# Mutations of a minibinder against a Thiothrix Bro-N domain-containing protein

Target sequence: MNYDLITFNRQPLRFTSIKGEPYVSLSDVLTIANTKRPDNLTTINSSIITEYGYNPIELISVTDAIELIKSSNKSNTKLITILESRVTH

Starting binder sequence: MFIEVKVKSEKDSEVAAKIVVRILLESDEDWRLKMSEEESGGGYTILFAITPLGEMSAKDTKELLKKIAEEIKKELKGGVVVHLRRKPQ

Predicted complex (target, then binder):
């Protein structure tokens, strides 16, 4: 199993790949971007390692996460840059 | 650098991973963790690739990795082999 974590000022940003596509934790994105969950998101759950063990975590595609942040009233250039680096070239 | 952890059970691999994630989230610095796990020879080998995202010296990075390795050894005692490596074998 492969798992990728970036920490931001003690906040996690957790990534995985599912069928070759990059996914990121929805709650991590919302917390770092300081924004509310929008309606009508397509998400999946996956077992991801945390400081408390493996737990089901709601995931959103990195592409959809980028659109979510760009649609918010609060810009986060550093977060968008990191997310865009995870989308295939 | 990598922390290589060899254990006999999936539960112990989870314990090692929890310790890694916890210590990175407790740090004042930002980190990237890539974790991979492989089952081999009736046991599990976990590789933790840990790199600083900020301005941290190689010496200070190594000291953090030593702390993580010691915490894993302390928790799992005789059921674990832990190595710090520059490259996976």
């Amino acid at each position: 199993m492969n798992y990728d974590l970036i920490t931001f000022n003690r906040q996690p940003l957790r990534f995985t790949s599912i069928k070759g596509e990059p996914y990121v934790s929805l709650s991590d994105v919302l917390t770092i971007a300081n924004t509310k969950r929008p309606d009508n998101l397509t998400t999946i759950n996956s077992s991801i390692i945390t400081e408390y063990g493996y737990n089901p975590i709601e995931l959103i595609s990195v592409t959809d996460a980028i659109e979510l942040i760009k649609s918010s009233n609060k810009s986060n250039t550093k977060l968008i840059t990191i997310l865009e680096s995870r989308v295939t070239h | 650098m990598f922390i290589e952890v060899k254990v006999k059970s999936e539960k112990d691999s989870e314990v090692a991973a929890k310790i890694v994630v916890r210590i990175l989230l407790e740090s004042d610095e930002d980190w990237r963790l890539k974790m991979s796990e492989e089952e081999s020879g009736g046991g599990y080998t976990i590789l933790f690739a840990i790199t600083p995202l900020g301005e941290m010296s190689a010496k200070d990075t190594k000291e953090l990795l030593k702390k993580i390795a010691e915490e894993i050894k302390k928790e799992l005692k005789g059921g674990v082999v832990v190595h710090l490596r520059r490259k996976p074998q």

The target is a Bro-N domain-containing protein from Thiothrix, or possibly one domain of it, and the binder has 89 residues. In the starting complex, binder strand 2 pairs with the target's N-terminal strand through backbone hydrogen bonds to M1, Y3, L5 and T7. Binder helix 1 lies against target L5, T7, P12 and the segment from I49 to Y54, while the loop after it meets target T7 to R10.

All structures and binding effects described here come from calculation, not from experiment. Each variant is made from the best design so far, called the reference, and compared with it.

## 1. A17L, K18R, S36I and E37M

In binder helix 1, A17 touches target I49, and K18 lies against target E51, Y52 and G53. In strand 2, S36 grazes target M1 and N2, and E37 shares a backbone hydrogen bond with M1.

The combination is predicted to improve binding and becomes the reference. L17 now contacts target Y3 and E51, R18 hydrogen bonds to the E51 backbone, and M37 adds packing against M1 while keeping the strand pairing. Elsewhere, binder L25 gains target Q11 and binder L33 gains Y3, whereas binder E14 loses target Y54 and binder V21 loses T50. Better nonpolar coverage of Y3 and M1 may contribute, but no mutation is isolated.

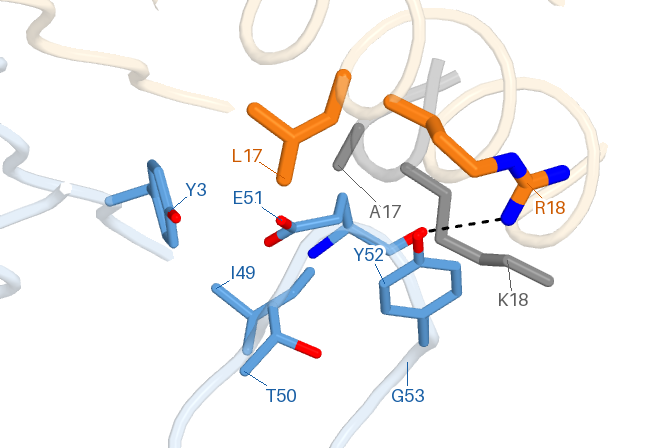
Binder mutations K18R and A17L, with old side chains in gray, new ones in orange, and target Y3 and I49 to G53 in blue. In every panel, a dashed line is a polar contact in that particular model; a bond that most other predictions lack is treated as absent in the text.

## 2. E14Y, L25Q, L33K and M35F

Binder E14 touches target G53, and L25 rests on target T7, Q11 and P12. Binder L33 and M35 pair with the target strand, both covering Y3 and the leucine also covering L5.

This variant is a far poorer predicted binder and is discarded. It has no reliable placement on the target, so its contacts are unknown. Putting a charge at 33 and a polar amide at 25 plausibly disrupts nonpolar packing, although the aromatic substitutions may also matter.

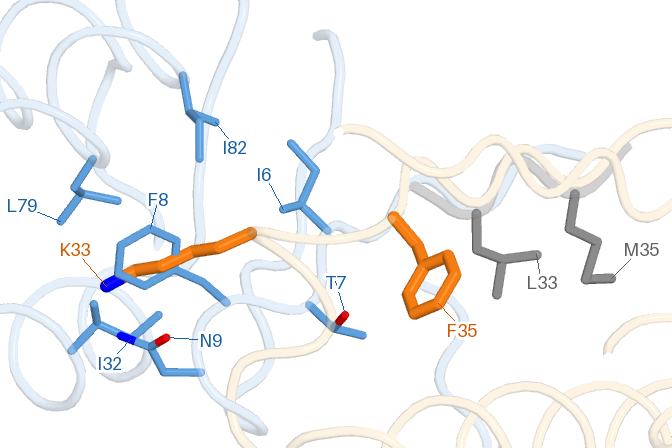
L33K and M35F overlaid on the reference pose, with target residues including I6, T7, F8 and I82.

## 3. E14Y, L24N, M35Y and L53W

In the reference, binder E14 meets target G53, L24 only brushes target T7, M35 covers target Y3, and the loop residue L53 leans on target I6.

The calculation strongly disfavors these mutations, and none is kept. The bound arrangement is too uncertain to interpret. Larger rings at 35 and 53 might crowd the paired strands, and asparagine could destabilize helix 1.

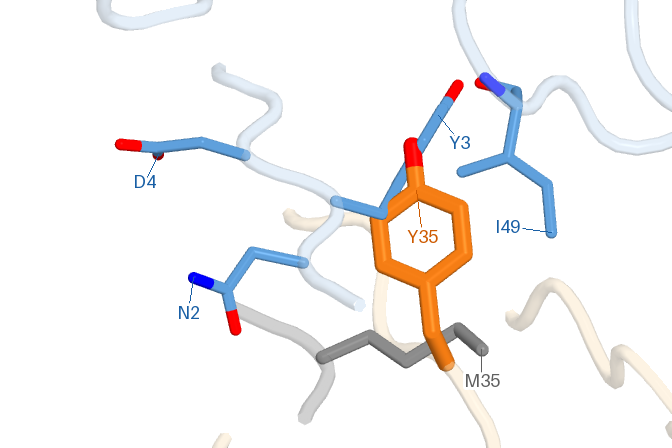
M35Y overlaid on the reference pose, beside target N2, Y3, D4 and I49.

## 4. E70D

Binder E70, in helix 2, makes no persistent contact with the target. Shortening it to aspartate leaves predicted binding about the same, and the reference stands. D70 also stays clear of the target, so the result is consistent with a conservative change outside the interface.

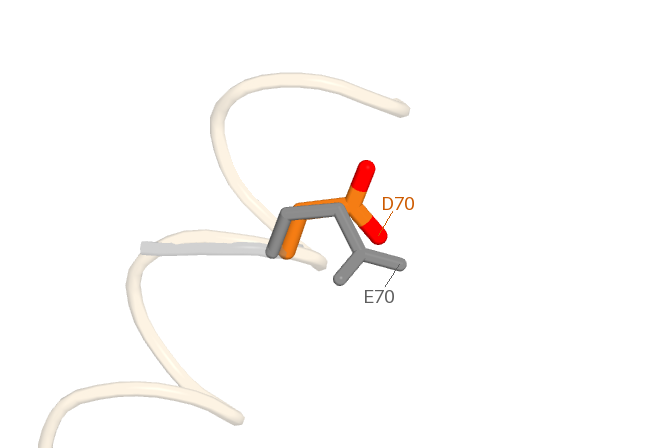
E70D on the binder, with no target residue near enough to draw.

## 5. I36S, S40K, K62E and L84I

I36S restores the starting serine at a binder position that skims target M1 and N2. Binder S40 in strand 2, K62 in helix 2 and L84 in strand 4 have no lasting target contacts.

The calculation finds little difference, so the reference is retained. S36 is as marginal a contact as I36, and the other positions remain off the interface. Unless opposing effects cancel here, S36I probably contributes little to the gain in variant 1.

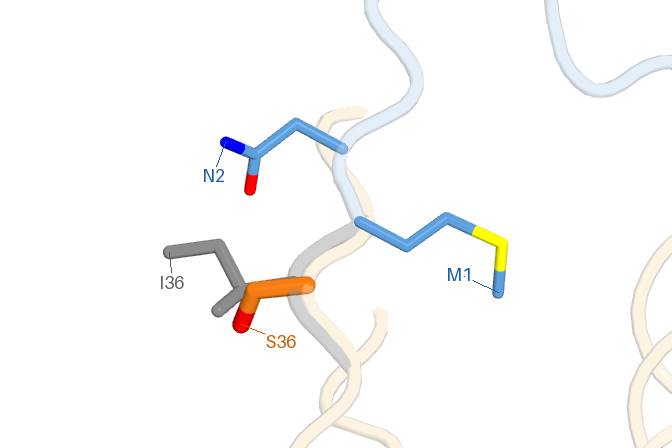
I36S beside target M1 and N2.

## 6. E14K, R18I, D30L and L33F

Binder E14 touches target G53, R18 hydrogen bonds to the target E51 backbone, and L33 covers target Y3 and L5. Binder D30 sits against target T7 and F8, hydrogen bonds to the N9 backbone and forms a salt bridge with K78.

Together, the mutations are predicted to impair binding severely and are dropped. No dependable model of the complex emerges. Isoleucine and leucine cannot reproduce the polar side-chain interactions of R18 and D30, which is one possible cause, but E14K and L33F cannot be excluded.

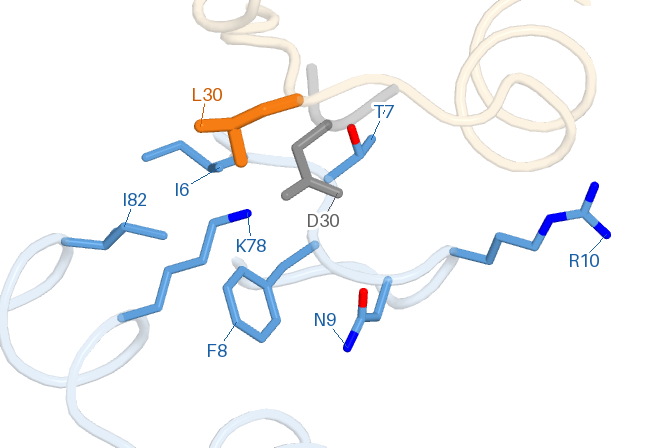
D30L near target I6 to R10, K78 and I82.

## 7. E14F

Binder E14, in helix 1, contacts only target G53 in the reference. With phenylalanine in its place, the design is a better predicted binder and becomes the new reference.

F14 keeps the G53 contact and extends to target I49 and E51. The ring probably covers the isoleucine and the aliphatic part of the glutamate, and removing a negative charge near E51 may also help. The result suggests that an aromatic ring at 14 is not in itself the problem in variants 2 and 3, although tyrosine is not tested alone.

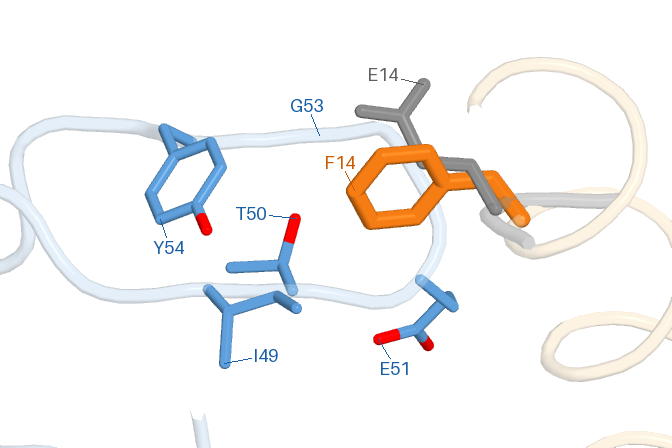
E14F with target I49, T50, E51, G53 and Y54.

## 8. L24Y, L25S, M35I and M37F

Binder L24 lightly touches target T7, while L25 nestles among target T7, R10, Q11 and P12. Binder M35 and M37 meet target Y3 and M1, respectively, through both packing and backbone hydrogen bonds.

This set is heavily disfavored by the calculation and is not carried forward. Its position on the target cannot be assigned with confidence. Serine is probably too small to replace L25, and branched or rigid side chains may fit along strand 2 less well than flexible methionines. These effects cannot be separated from that of L24Y.

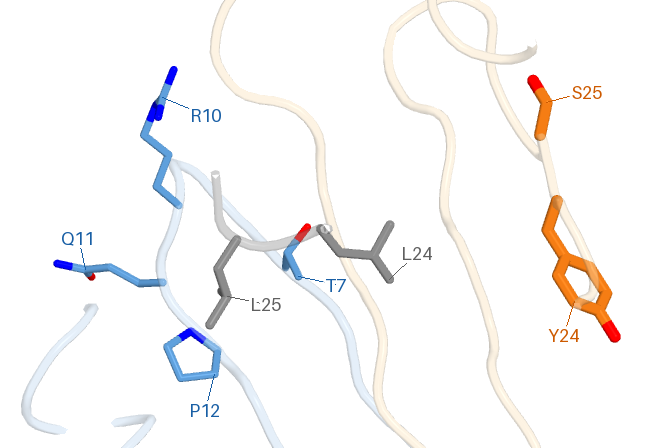
L25S and L24Y overlaid on the reference pose, with target T7, R10, Q11 and P12.

## 9. E10I

Binder E10 lies early in helix 1 and makes only glancing contact with target M1. Isoleucine has no appreciable effect on predicted binding and is not adopted. I10 comes no closer to engaging M1, so it likely buries little of its nonpolar surface against the target.

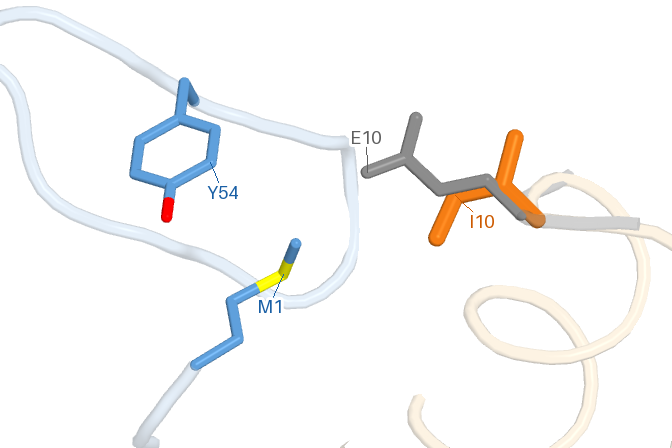
E10I with target M1 and Y54.

## 10. D28E

The binder loop residue D28 forms a salt bridge with target R10. Lengthening it to glutamate is roughly neutral in the calculation, and D28 stays. E28 loses the salt bridge and scarcely reaches R10, suggesting that this ion pair adds little, as is common when water competes for the charges.

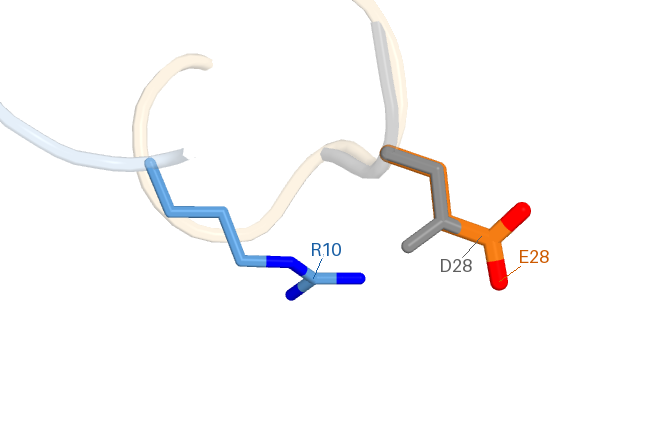
D28E beside target R10.

## 11. K34P

Binder K34 sits in strand 2, between residues that pair with the target, and has only slight contact with target Y3 and D4. Proline here is predicted to impair binding, so the reference keeps lysine.

P34 contacts target M1, and the pairing changes: binder M35 gains a backbone hydrogen bond with target N2, while binder M37 loses its bond with M1. New contacts from binder F14 to target Y54 and binder V21 to target E51 do not compensate. Proline lacks an amide hydrogen and restricts the backbone, so it probably distorts the strand.

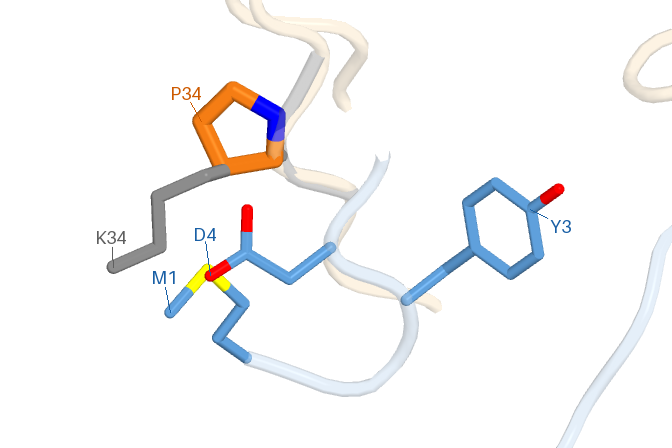
K34P with target M1, Y3 and D4.

## 12. E10K

This mutation reverses the charge of binder E10, which lies at the fringe of target M1. Predicted binding is essentially unchanged, as is the reference. K10 remains a marginal contact. With acidic, basic and nonpolar residues faring alike, this position seems to have little role at the interface.

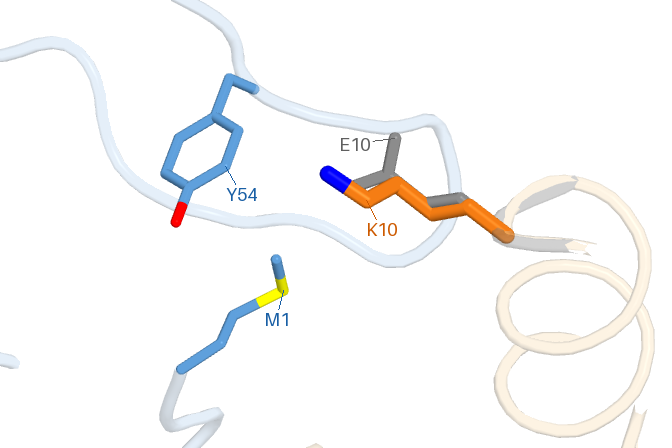
E10K with target M1 and Y54.

## 13. K59E

Binder K59 belongs to helix 2 and has no stable partner on the target. The calculation neither favors nor disfavors glutamate, and lysine is retained. E59 finds no partner either, presumably leaving the reversed charge too distant to matter.

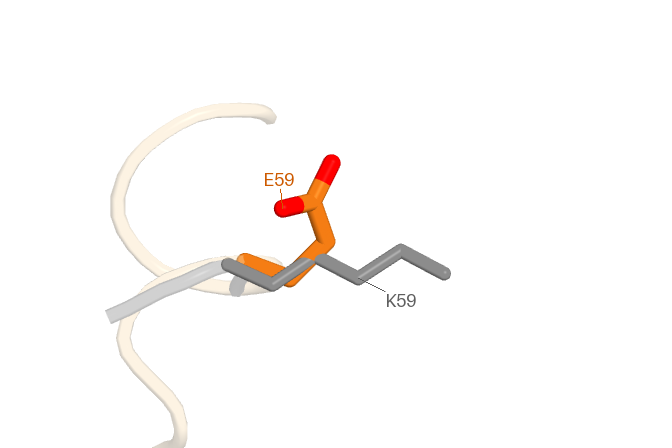
K59E on the binder, with no target residue within drawing range.

## 14. E26D

At the end of binder helix 1, E26 hydrogen bonds through its backbone to target R10. The aspartate variant is a comparable predicted binder and does not replace the reference. D26 makes the same bond, which likely explains the tolerance, since a main-chain interaction need not depend on side-chain length.

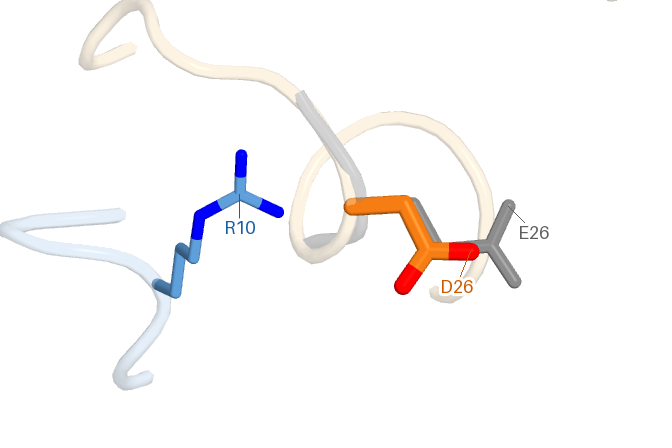
E26D beside target R10.

## 15. R32K

Binder R32, in strand 2, forms a salt bridge with target D4 and rests on I6, but also lies near the positive charge of target R86. Lysine makes little difference to predicted binding, and arginine remains in the reference. K32 loses the D4 and I6 contacts while staying close to R86, so those contacts appear dispensable in this setting.

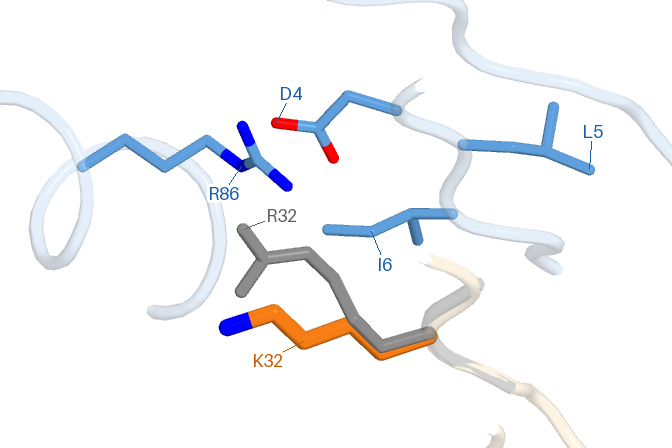
R32K with target D4, L5, I6 and R86.

## 16. E26A, E29R, R32Y and L33F

Binder E26 bonds through its backbone to target R10, and the loop residue E29 grazes target T7. Binder R32 engages target D4 and I6, and L33 covers target Y3 and L5.

The result is a much poorer predicted binder, which is set aside. A26 loses the R10 hydrogen bond, R29 remains marginal, and Y32 keeps I6 but loses the D4 salt bridge. F33 preserves both the packing partners and the backbone pairing of leucine.

These contacts do not readily explain so large a drop, particularly as variant 15 loses the same salt bridge without penalty. L33F also occurs in variant 6 and may strain the packing, but it is never tested alone.

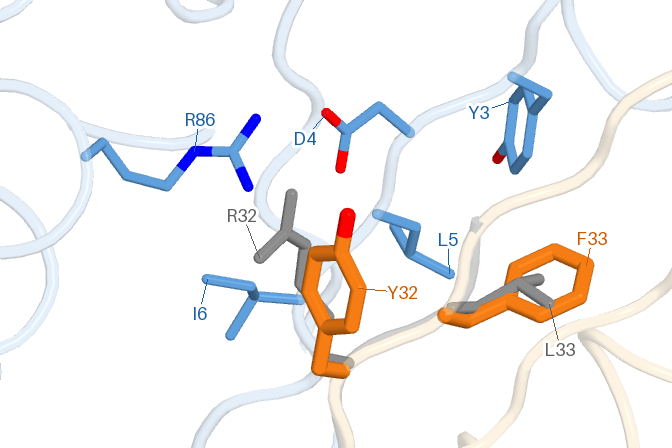
R32Y and L33F with target Y3 to I6 and R86.

## Final design and the preferences of the target

The best design is variant 7, which carries E14F, A17L, K18R, S36I and E37M. It is a far better predicted binder than the starting design, and its interface is modelled with confidence.

Final binder sequence: MFIEVKVKSEKDSFVALRIVVRILLESDEDWRLKMIMEESGGGYTILFAITPLGEMSAKDTKELLKKIAEEIKKELKGGVVVHLRRKPQ

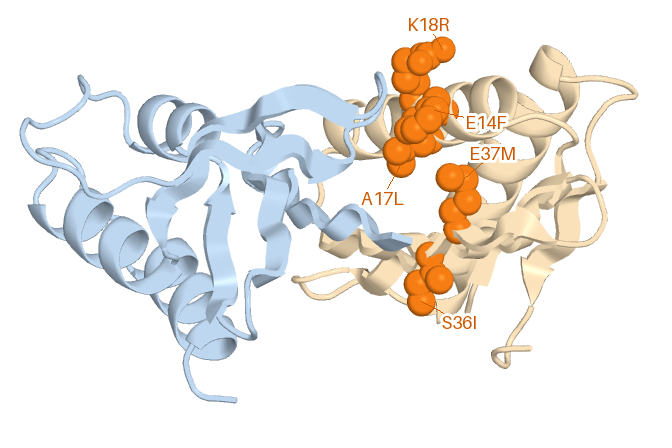
The final complex, with the target in pale blue, the binder in pale orange and side chains that differ from the start as orange spheres.

The predictions favor a regular binder strand whose backbone at positions 31, 33, 35 and 37 pairs with target T7, L5, Y3 and M1. Aliphatic side chains accompany this pairing: binder L17, V21, L33 and M35 around target Y3 and L5, M37 on target M1, L53 on target I6, and L25 between target T7 and P12. The clearest single preference is for phenylalanine at binder position 14, against target I49, E51 and G53.

Among polar residues, the favored design has arginine at 18 for the target E51 backbone and aspartate at 30 for target N9 and K78, though neither is tested alone. The salt bridges of binder D28 and R32 appear less important, and the changes tried at binder positions 10, 59 and 70 offer no predicted gain.

The predictions argue against proline within the pairing strand. They also caution against polar residues at binder position 25, lysine or phenylalanine at 33, aromatic or branched residues at 35, and nonpolar residues at 18 and 30, although these warnings rest on variants carrying several mutations at once.